# Nanobody mutations against an AraC family ligand binding domain

One asparagine in a helix of the target is touched by the framework, CDR1 and CDR3 of the starting nanobody. The target is an AraC family ligand binding domain-containing protein from Acinetobacter baumannii.

Target sequence: LDTHSHRRAQFLYAPEGLMKVETEDGQWLVLPYSGVWIPAGKPHRVWLSKVSTYSLYIEVSNAPRQANYCEVIRVSPLLHQLLIQANQLPIDYQRAGRDGSLIDLLLYELEAAPALPLFIPLPHNTLLSKQC

Starting nanobody: QVQLVESGGGLVQAGGSLRLSCAASGFKFRISAMAWYRQAPGKEREWVAAIDSSSGSTRYADSVKGRFTISRDNAKNTVYLQMNSLKPEDTAVYYCNVRRIIASFLKLEYWGQGTQVTVSA

The two are predicted to dock like this:
């Protein structure tokens, strides 16, 4: 949760609180029951309202969304539970079984989730650390 | 539901000590690597310490080596940060963190809400 970029795409979700995500294009307000998709390599900064967060970091070749800009997406009750259950998988789970299907469905639900029009223009500031 | 609940923060004089705790639930704690991060006002969140699941190996940021000790108690699903010889520059919100590699293409990360540590001169 700092001003940087990374090679993996990120899905950032705070089920019980508010987040703001800032990029060079503006800011995105992320409400409860929503998460933000952050494309691979996209510089960003995140502010939190004293909440716990989930993040997924997904290799570009497996990324379920292809947009090159941030998207706020709705997190269905199903996607919420898939995110929670993924944290309970054993290290050596079977890809061909139920646990592998859980991961496949998680990615499918991320792909299918609708984007929400929650973009908020930022004041004219750089995305560098001078303006926090 | 995954929960990381940090506690043990507070106000302390420079040179003093605090022990932070992070109670964890909702995931397989024993096989998860755990870390502490901190964020001072107006600064980027920075890594402080980490402890591996399999080896129990610990790693520390240079700024805290020799002063801070991370440990874990798998029976209590709790990770600790013992902070000794505290300095005013250690003032920050301290966050507990867990990361899991689920597949070669997928990592998960979860953060707690943080606990405030304030070190007065």
């Amino acid at each position: 949760l700092d001003t940087h970029s990374h090679r993996r795409a990120q899905f950032l979700y705070a089920p019980e609180g508010l987040m703001k995500v800032e990029t060079e294009d503006g800011q995105w307000l992320v409400l409860p029951y929503s998460g933000v998709w952050i494309p691979a390599g996209k510089p960003h900064r995140v502010w939190l309202s004293k909440v716990s967060t989930y993040s997924l970091y997904i290799e570009v070749s497996n990324a379920p969304r292809q947009a090159n800009y941030c998207e706020v997406i709705r997190v269905s009750p199903l996607l919420h539970q898939l995110l929670i259950q993924a944290n309970q998988l054993p290290i050596d789970y079977q890809r061909a079984g139920r646990d592998g299907s859980l991961i496949d469905l998680l990615l499918y639900e991320l792909e299918a989730a609708p984007a929400l029009p929650l973009f908020i223009p930022l004041p004219h500031n750089t995305l560098l650390s001078k303006q926090c | 539901q995954v929960q990381l609940v940090e506690s043990g923060g507070g106000l302390v004089q420079a040179g003093g000590s605090l022990r932070l705790s992070c109670a964890a639930s909702g995931f397989k704690f024993r096989i998860s690597a755990m870390a502490w991060y901190r964020q001072a006002p107006g600064k980027e969140r920075e890594w402080v310490a980490a402890i591996d699941s399999s080896s129990g190996s610990t790693r520390y940021a240079d700024s805290v080596k020799g002063r801070f000790t991370i440990s874990r108690d798998n029976a209590k699903n709790t990770v600790y940060l013992q902070m000794n010889s505290l300095k005013p520059e250690d003032t920050a919100v301290y966050y507990c963190n867990v990361r899991r590699i689920i597949a070669s293409f997928l990592k998960l990360e979860y953060w707690g809400q943080g606990t405030q540590v304030t070190v007065s001169a």

Numbering runs sequentially along each chain and follows no antibody scheme. All structures and changes in binding are computed, and none is measured. Every mutation is in the nanobody, and each round is compared with the best design so far, called the template.

## 1. Arg100Phe, Leu106Asp, Leu108Asn and Tyr110Phe

The predicted effect of these CDR3 mutations is to weaken binding greatly, and they are discarded. The variant has no reliable pose. In the template, Arg100 hydrogen-bonds to the backbone of target Asn87 and Leu89, both leucines rest on target Leu56, and Tyr110 lies against target Tyr54. Lost hydrogen bonds and polar groups on a hydrophobic surface are plausible causes, though the effects cannot be separated.

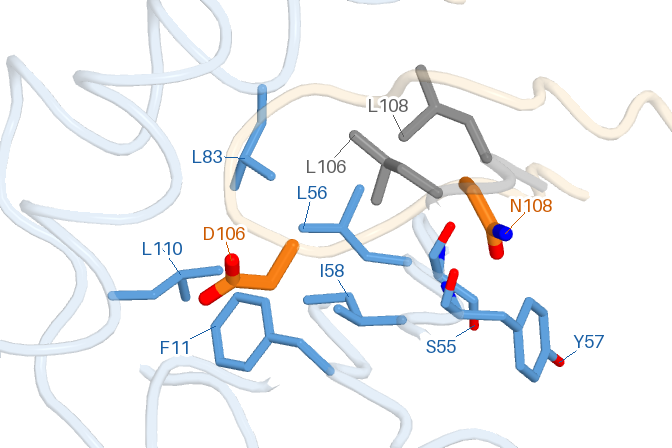
Leu106Asp and Leu108Asn are laid onto the template's pose near target Leu56, Tyr57 and Ile58, with old side chains gray, new ones orange and target residues blue. These views use one predicted model apiece and draw its polar contacts as dashes; some don't hold up in repeat predictions, and the text doesn't count them.

## 2. Ser104Phe

Modelled binding after Ser104Phe moves downward, so the template stands. Ser104 in CDR3 hydrogen-bonds through its backbone to target Arg8. A bulky ring may disturb the loop here, but the variant's pose is too uncertain to confirm this.

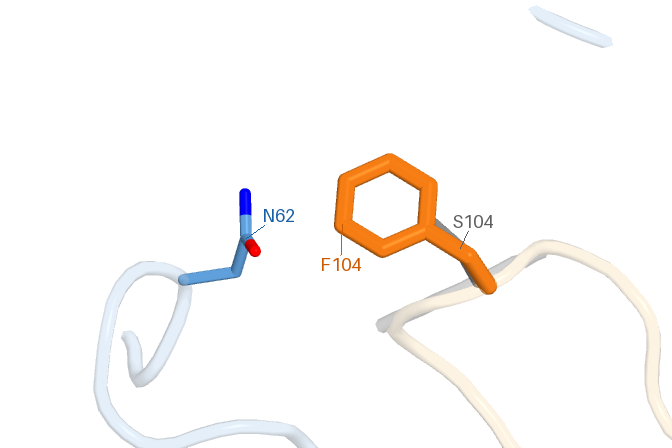
Ser104Phe is shown with target Asn62.

## 3. Lys107Leu

Lys107Leu tends to leave predicted binding alone and is not adopted. Leucine removes a positive charge beside target Arg8, keeps the backbone pairing with target Tyr57 and adds contact with its ring. Elsewhere in CDR3, Phe105 reaches target Arg95, but Ile102 and Ser104 lose backbone hydrogen bonds to target Tyr93 and Arg8. The gains and losses may cancel.

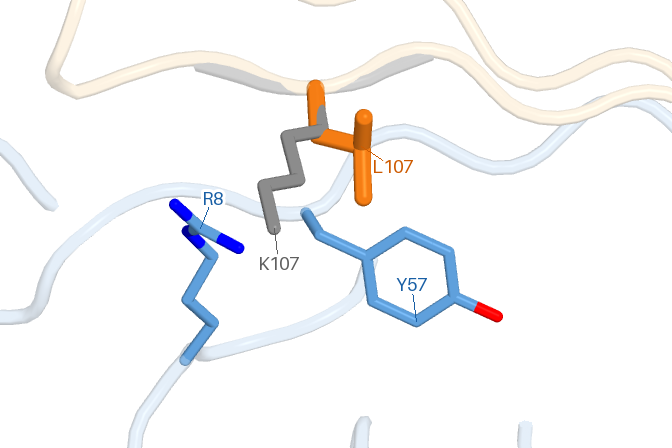
Lys107Leu is shown with target Arg8 and Tyr57.

## 4. Ile102Tyr, Ser104Asn, Phe105Tyr and Lys107Arg

The computed interaction between the target and this variant suffers severely, and the template is retained. No dependable pose emerges. In the template, Ile102 and Phe105 both lean on target Ile103, a hydrophobic surface that may accept hydroxyl groups poorly. Arginine also preserves the like charge beside target Arg8. No single mutation can be blamed.

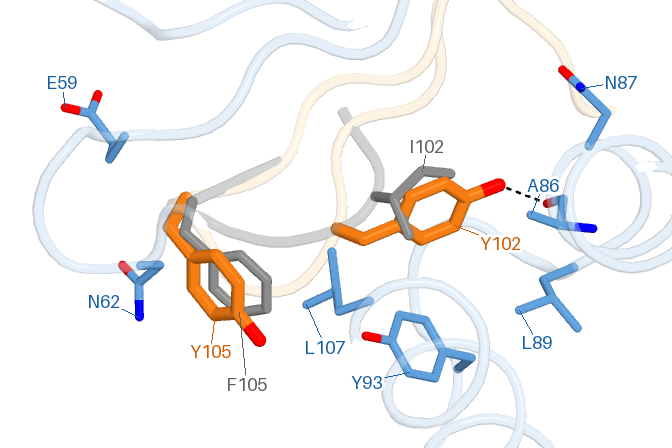
Phe105Tyr and Ile102Tyr are shown with target Glu59, Asn62, Tyr93 and Leu107.

## 5. Phe27Tyr, Lys28Met, Phe105Ile and Tyr110Glu

Relative to the template, these mutations make the nanobody a far poorer predicted binder, and none is kept. Phe27 and Lys28 in CDR1 originally cover the target from Asn87 to Pro90. The CDR3 mutations remove rings from target Ile103, Leu107 and Tyr54, which may cost packing, but the model cannot place the variant with confidence.

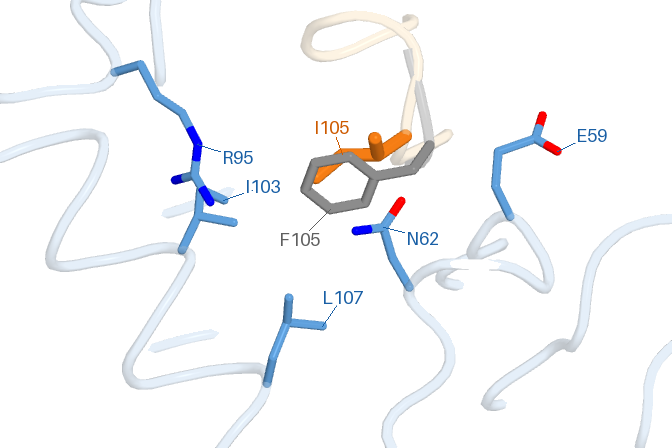
Phe105Ile is shown with target Glu59, Asn62, Ile103 and Leu107.

## 6. Ala103Leu, Leu106Phe, Leu108Phe and Tyr110Trp

In the model, this set weakens binding, and it is dropped. All four CDR3 side chains grow. Ala103 only grazes target Tyr93, while the leucines already fit against target Leu56 and its neighbours. Crowding is possible, although there is no trustworthy pose to show it.

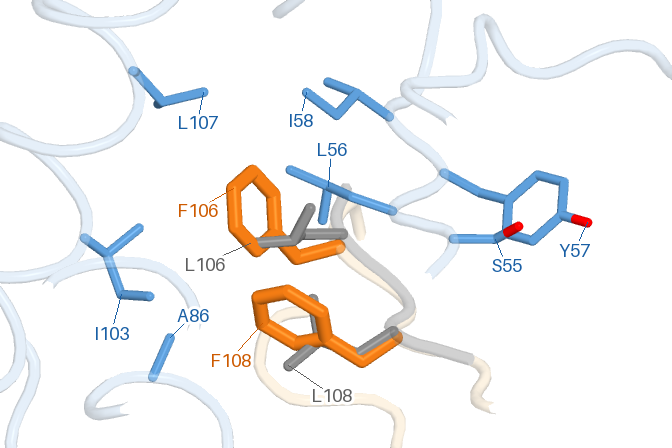
Leu106Phe and Leu108Phe are shown with target Leu56, Ile58, Ala86 and Ile103.

## 7. Phe29Tyr, Ile102Leu, Phe105Trp and Leu108Gln

Predicted binding after these mutations moves sharply upward, and the variant becomes the template. In CDR1, Tyr29 settles on target Gln88, Leu89 and Pro90, where phenylalanine had no steady contact, while neighbouring Phe27, Lys28 and Ile31 give up some packing.

In CDR3, Leu102 trades target Ile103 for Leu89 and pairs its backbone with target Asp92 and Tyr93. Trp105 keeps the phenylalanine's contacts with target Glu59, Asn62, Ile103 and Leu107 and extends to Ile58 and Arg95. Gln108 leaves target Leu56 and hydrogen-bonds to target Tyr54 and the Ala86 backbone. Broader packing and new hydrogen bonds probably both contribute, but the credit belongs to the set.

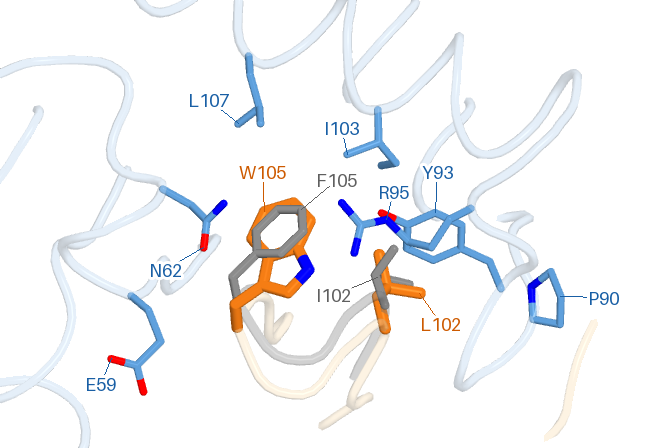
Phe105Trp and Ile102Leu are shown with target Glu59, Asn62, Tyr93, Arg95 and Ile103.

## 8. Tyr110Arg

Tyr110Arg tends to worsen modelled binding, so tyrosine stays. At the end of CDR3, arginine still touches target Tyr54 and hydrogen-bonds to target Asn87, but it no longer packs against that asparagine. A flat ring probably fills this space better than a flexible chain.

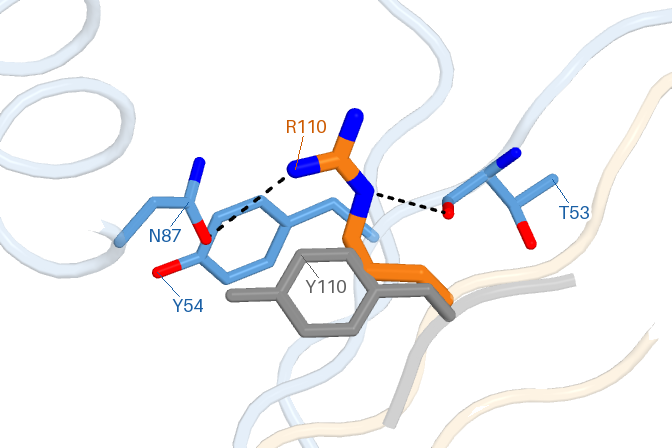
Tyr110Arg is shown with target Thr53, Tyr54 and Asn87.

## 9. Gly26Thr

The predicted interaction between the target and the Gly26Thr variant is essentially unaffected, and the template is unchanged. This CDR1 position hydrogen-bonds to target Gln88 through its backbone, which either residue can do. Contacts shift elsewhere with no net benefit: Phe27 regains target Asn87, for example, while Trp105 loses target Arg95.

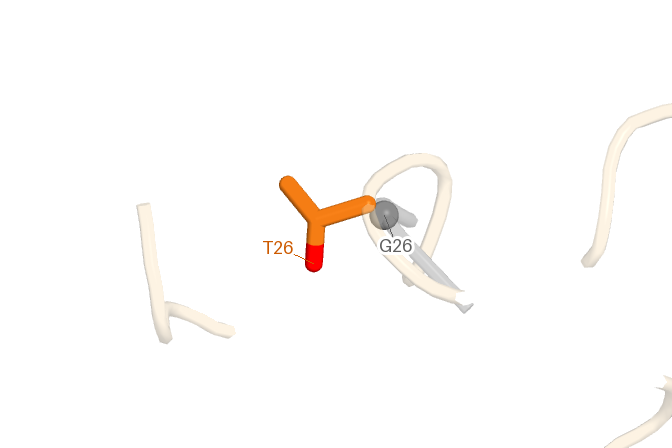
Gly26Thr is shown with no target residue close enough to be drawn.

## 10. Lys28Leu, Leu102Lys, Ser104Arg and Trp105Leu

These mutations yield a much poorer predicted binder than the template and are set aside. The variant lacks a credible pose. Lys28 formerly touches target Gln88, and Leu102 packs against target Leu89 and Tyr93. Charge on that nonpolar patch, another positive group near target Arg8 and loss of the tryptophan ring could each contribute.

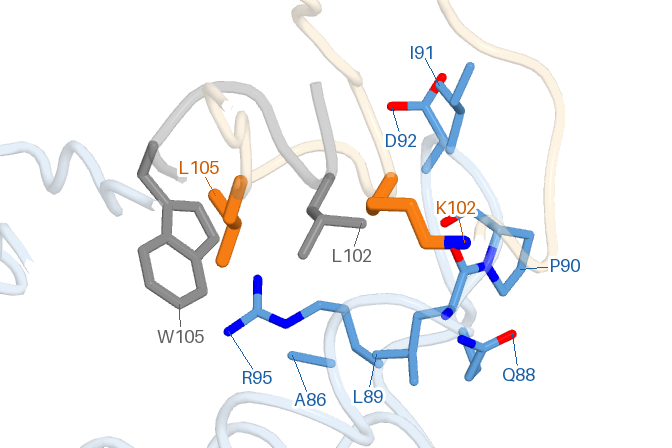
Trp105Leu and Leu102Lys are laid onto the template's pose near target Leu89, Ile91, Asp92 and Arg95.

## 11. Lys107Leu

What Lys107Leu does to predicted binding on the current template is strengthen it, and the mutation is carried forward. As in round 3, leucine removes the like charge near target Arg8 and packs against target Tyr57 with the backbone pairing intact. This time no losses appear elsewhere, which may explain why the same local change now pays off.

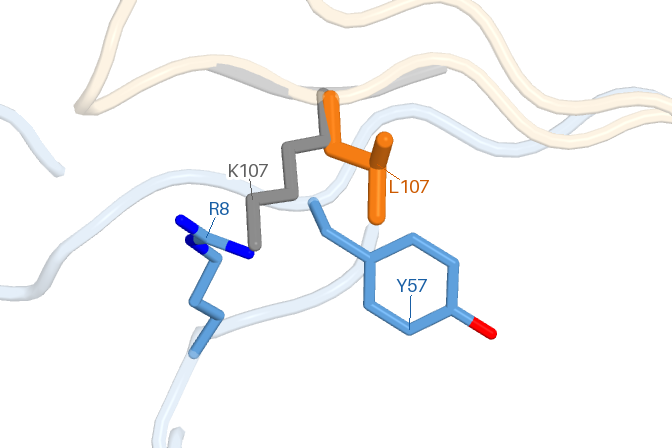
Lys107Leu is shown with target Arg8 and Tyr57.

## 12. Trp105Gln

Per the model, binding after Trp105Gln falls steeply, and tryptophan is retained. Glutamine only brushes target Glu59, Asn62 and Arg95, losing the backbone pairing with Glu59 and the packing on Ile58, Ile103 and Leu107. Nearby, Leu102 and Ser104 lose hydrogen bonds while Ala103 gains one. A smaller, polar side chain apparently cannot anchor the loop in this hydrophobic pocket.

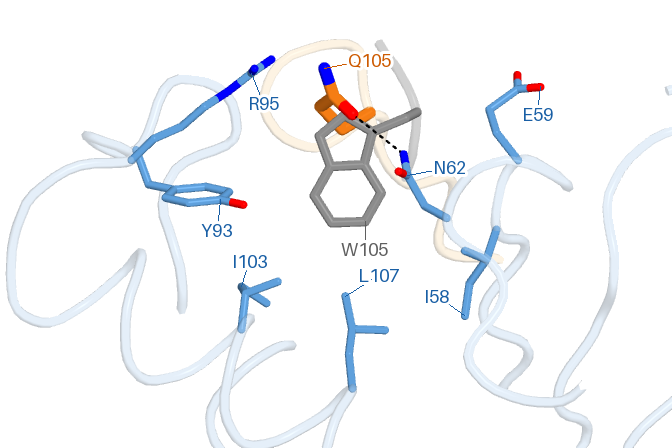
Trp105Gln is shown with target Ile58, Glu59, Asn62, Ile103 and Leu107.

## 13. Trp105His

Trp105His is expected to worsen binding greatly and is not kept. Histidine preserves the backbone pairing with target Glu59 and the contact with Asn62, yet misses target Ile58, Ile103 and Leu107. Leu102 and Ser104 again lose hydrogen bonds, and a new salt bridge from framework Glu44 to target Arg45 does not compensate. The pocket seems to need size and hydrophobicity as well as a ring.

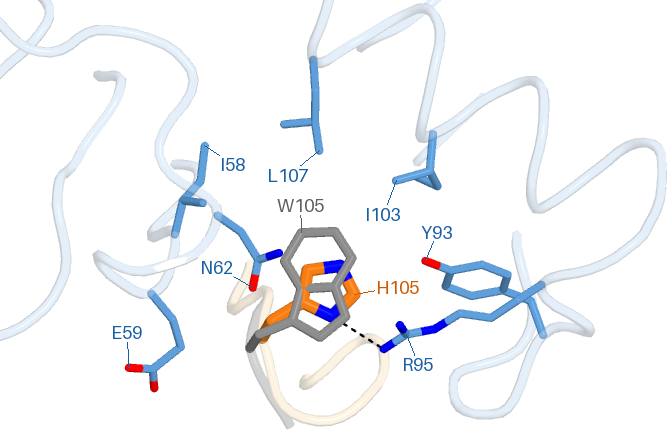
Trp105His is shown with target Ile58, Glu59, Asn62, Ile103 and Leu107.

## 14. Gln108Trp

The modelled interaction between the target and the Gln108Trp variant suffers, so glutamine remains. Tryptophan packs against target Tyr54, Leu56 and Asn87 but gives up the hydrogen bonds to Tyr54 and the Ala86 backbone. The nanobody's Tyr110 also loses its hold on target Asn87. The added bulk appears not to repay these losses.

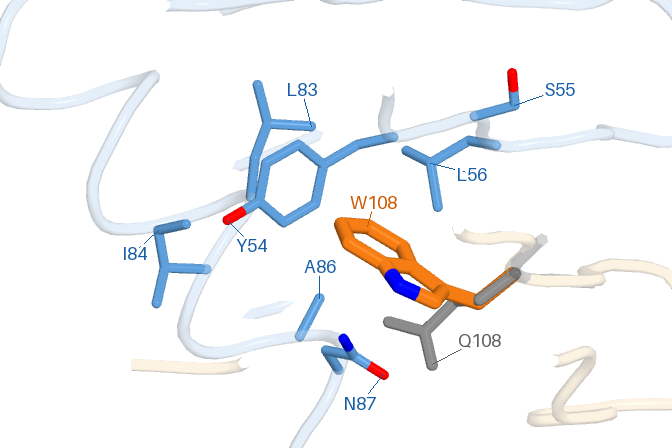
Gln108Trp is shown with target Tyr54, Leu56, Ala86 and Asn87.

## 15. Leu107Pro

Leu107Pro makes the nanobody a far poorer predicted binder than the template and is discarded. The nanobody's Leu107 pairs its backbone with target Tyr57. Proline lacks an amide hydrogen and fits strands poorly, so it probably breaks this pairing, although the variant's pose is unresolved.

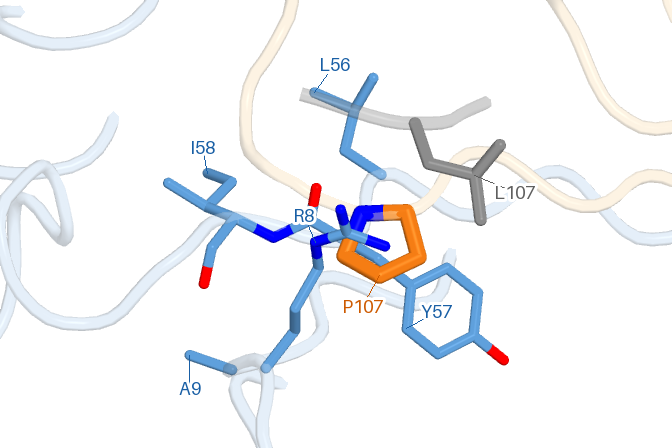
Leu107Pro is laid onto the template's pose near target Arg8, Leu56, Tyr57 and Ile58.

## The best design and what the target favors

The best design comes from round 11 and carries Phe29Tyr, Ile102Leu, Phe105Trp, Lys107Leu and Leu108Gln. It is predicted to bind far better than the starting nanobody, with a confidently modelled interface.

Final nanobody: QVQLVESGGGLVQAGGSLRLSCAASGFKYRISAMAWYRQAPGKEREWVAAIDSSSGSTRYADSVKGRFTISRDNAKNTVYLQMNSLKPEDTAVYYCNVRRILASWLLQEYWGQGTQVTVSA

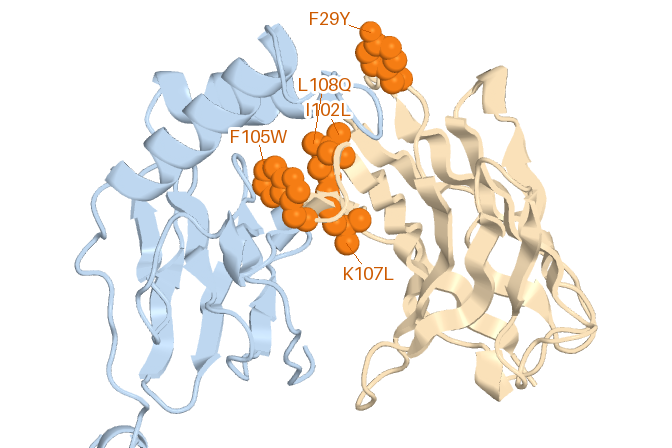
The final complex shows the target in pale blue and the nanobody in pale orange, with side chains that differ from the start as orange spheres.

The predictions favor a CDR3 that runs along the target's strand, with nanobody positions 107, 109 and 111 pairing their backbones with target Tyr57, Ser55 and Thr53. Position 105 needs a large hydrophobic ring, tryptophan in the best design, to reach target Ile58, Ile103 and Leu107. Leucine suits position 107 beside target Arg8, provided the neighbouring hydrogen bonds survive. Around target Tyr54, Ala86 and Asn87, the model prefers glutamine at 108 and tyrosine at 110. Arg100, Leu102, Leu106 and CDR1 Tyr29 also carry the interface, though none is tested alone.

The predictions argue against smaller polar residues at 105, proline at 107, bulky rings at 104 or 108, and arginine in place of the ring at 110.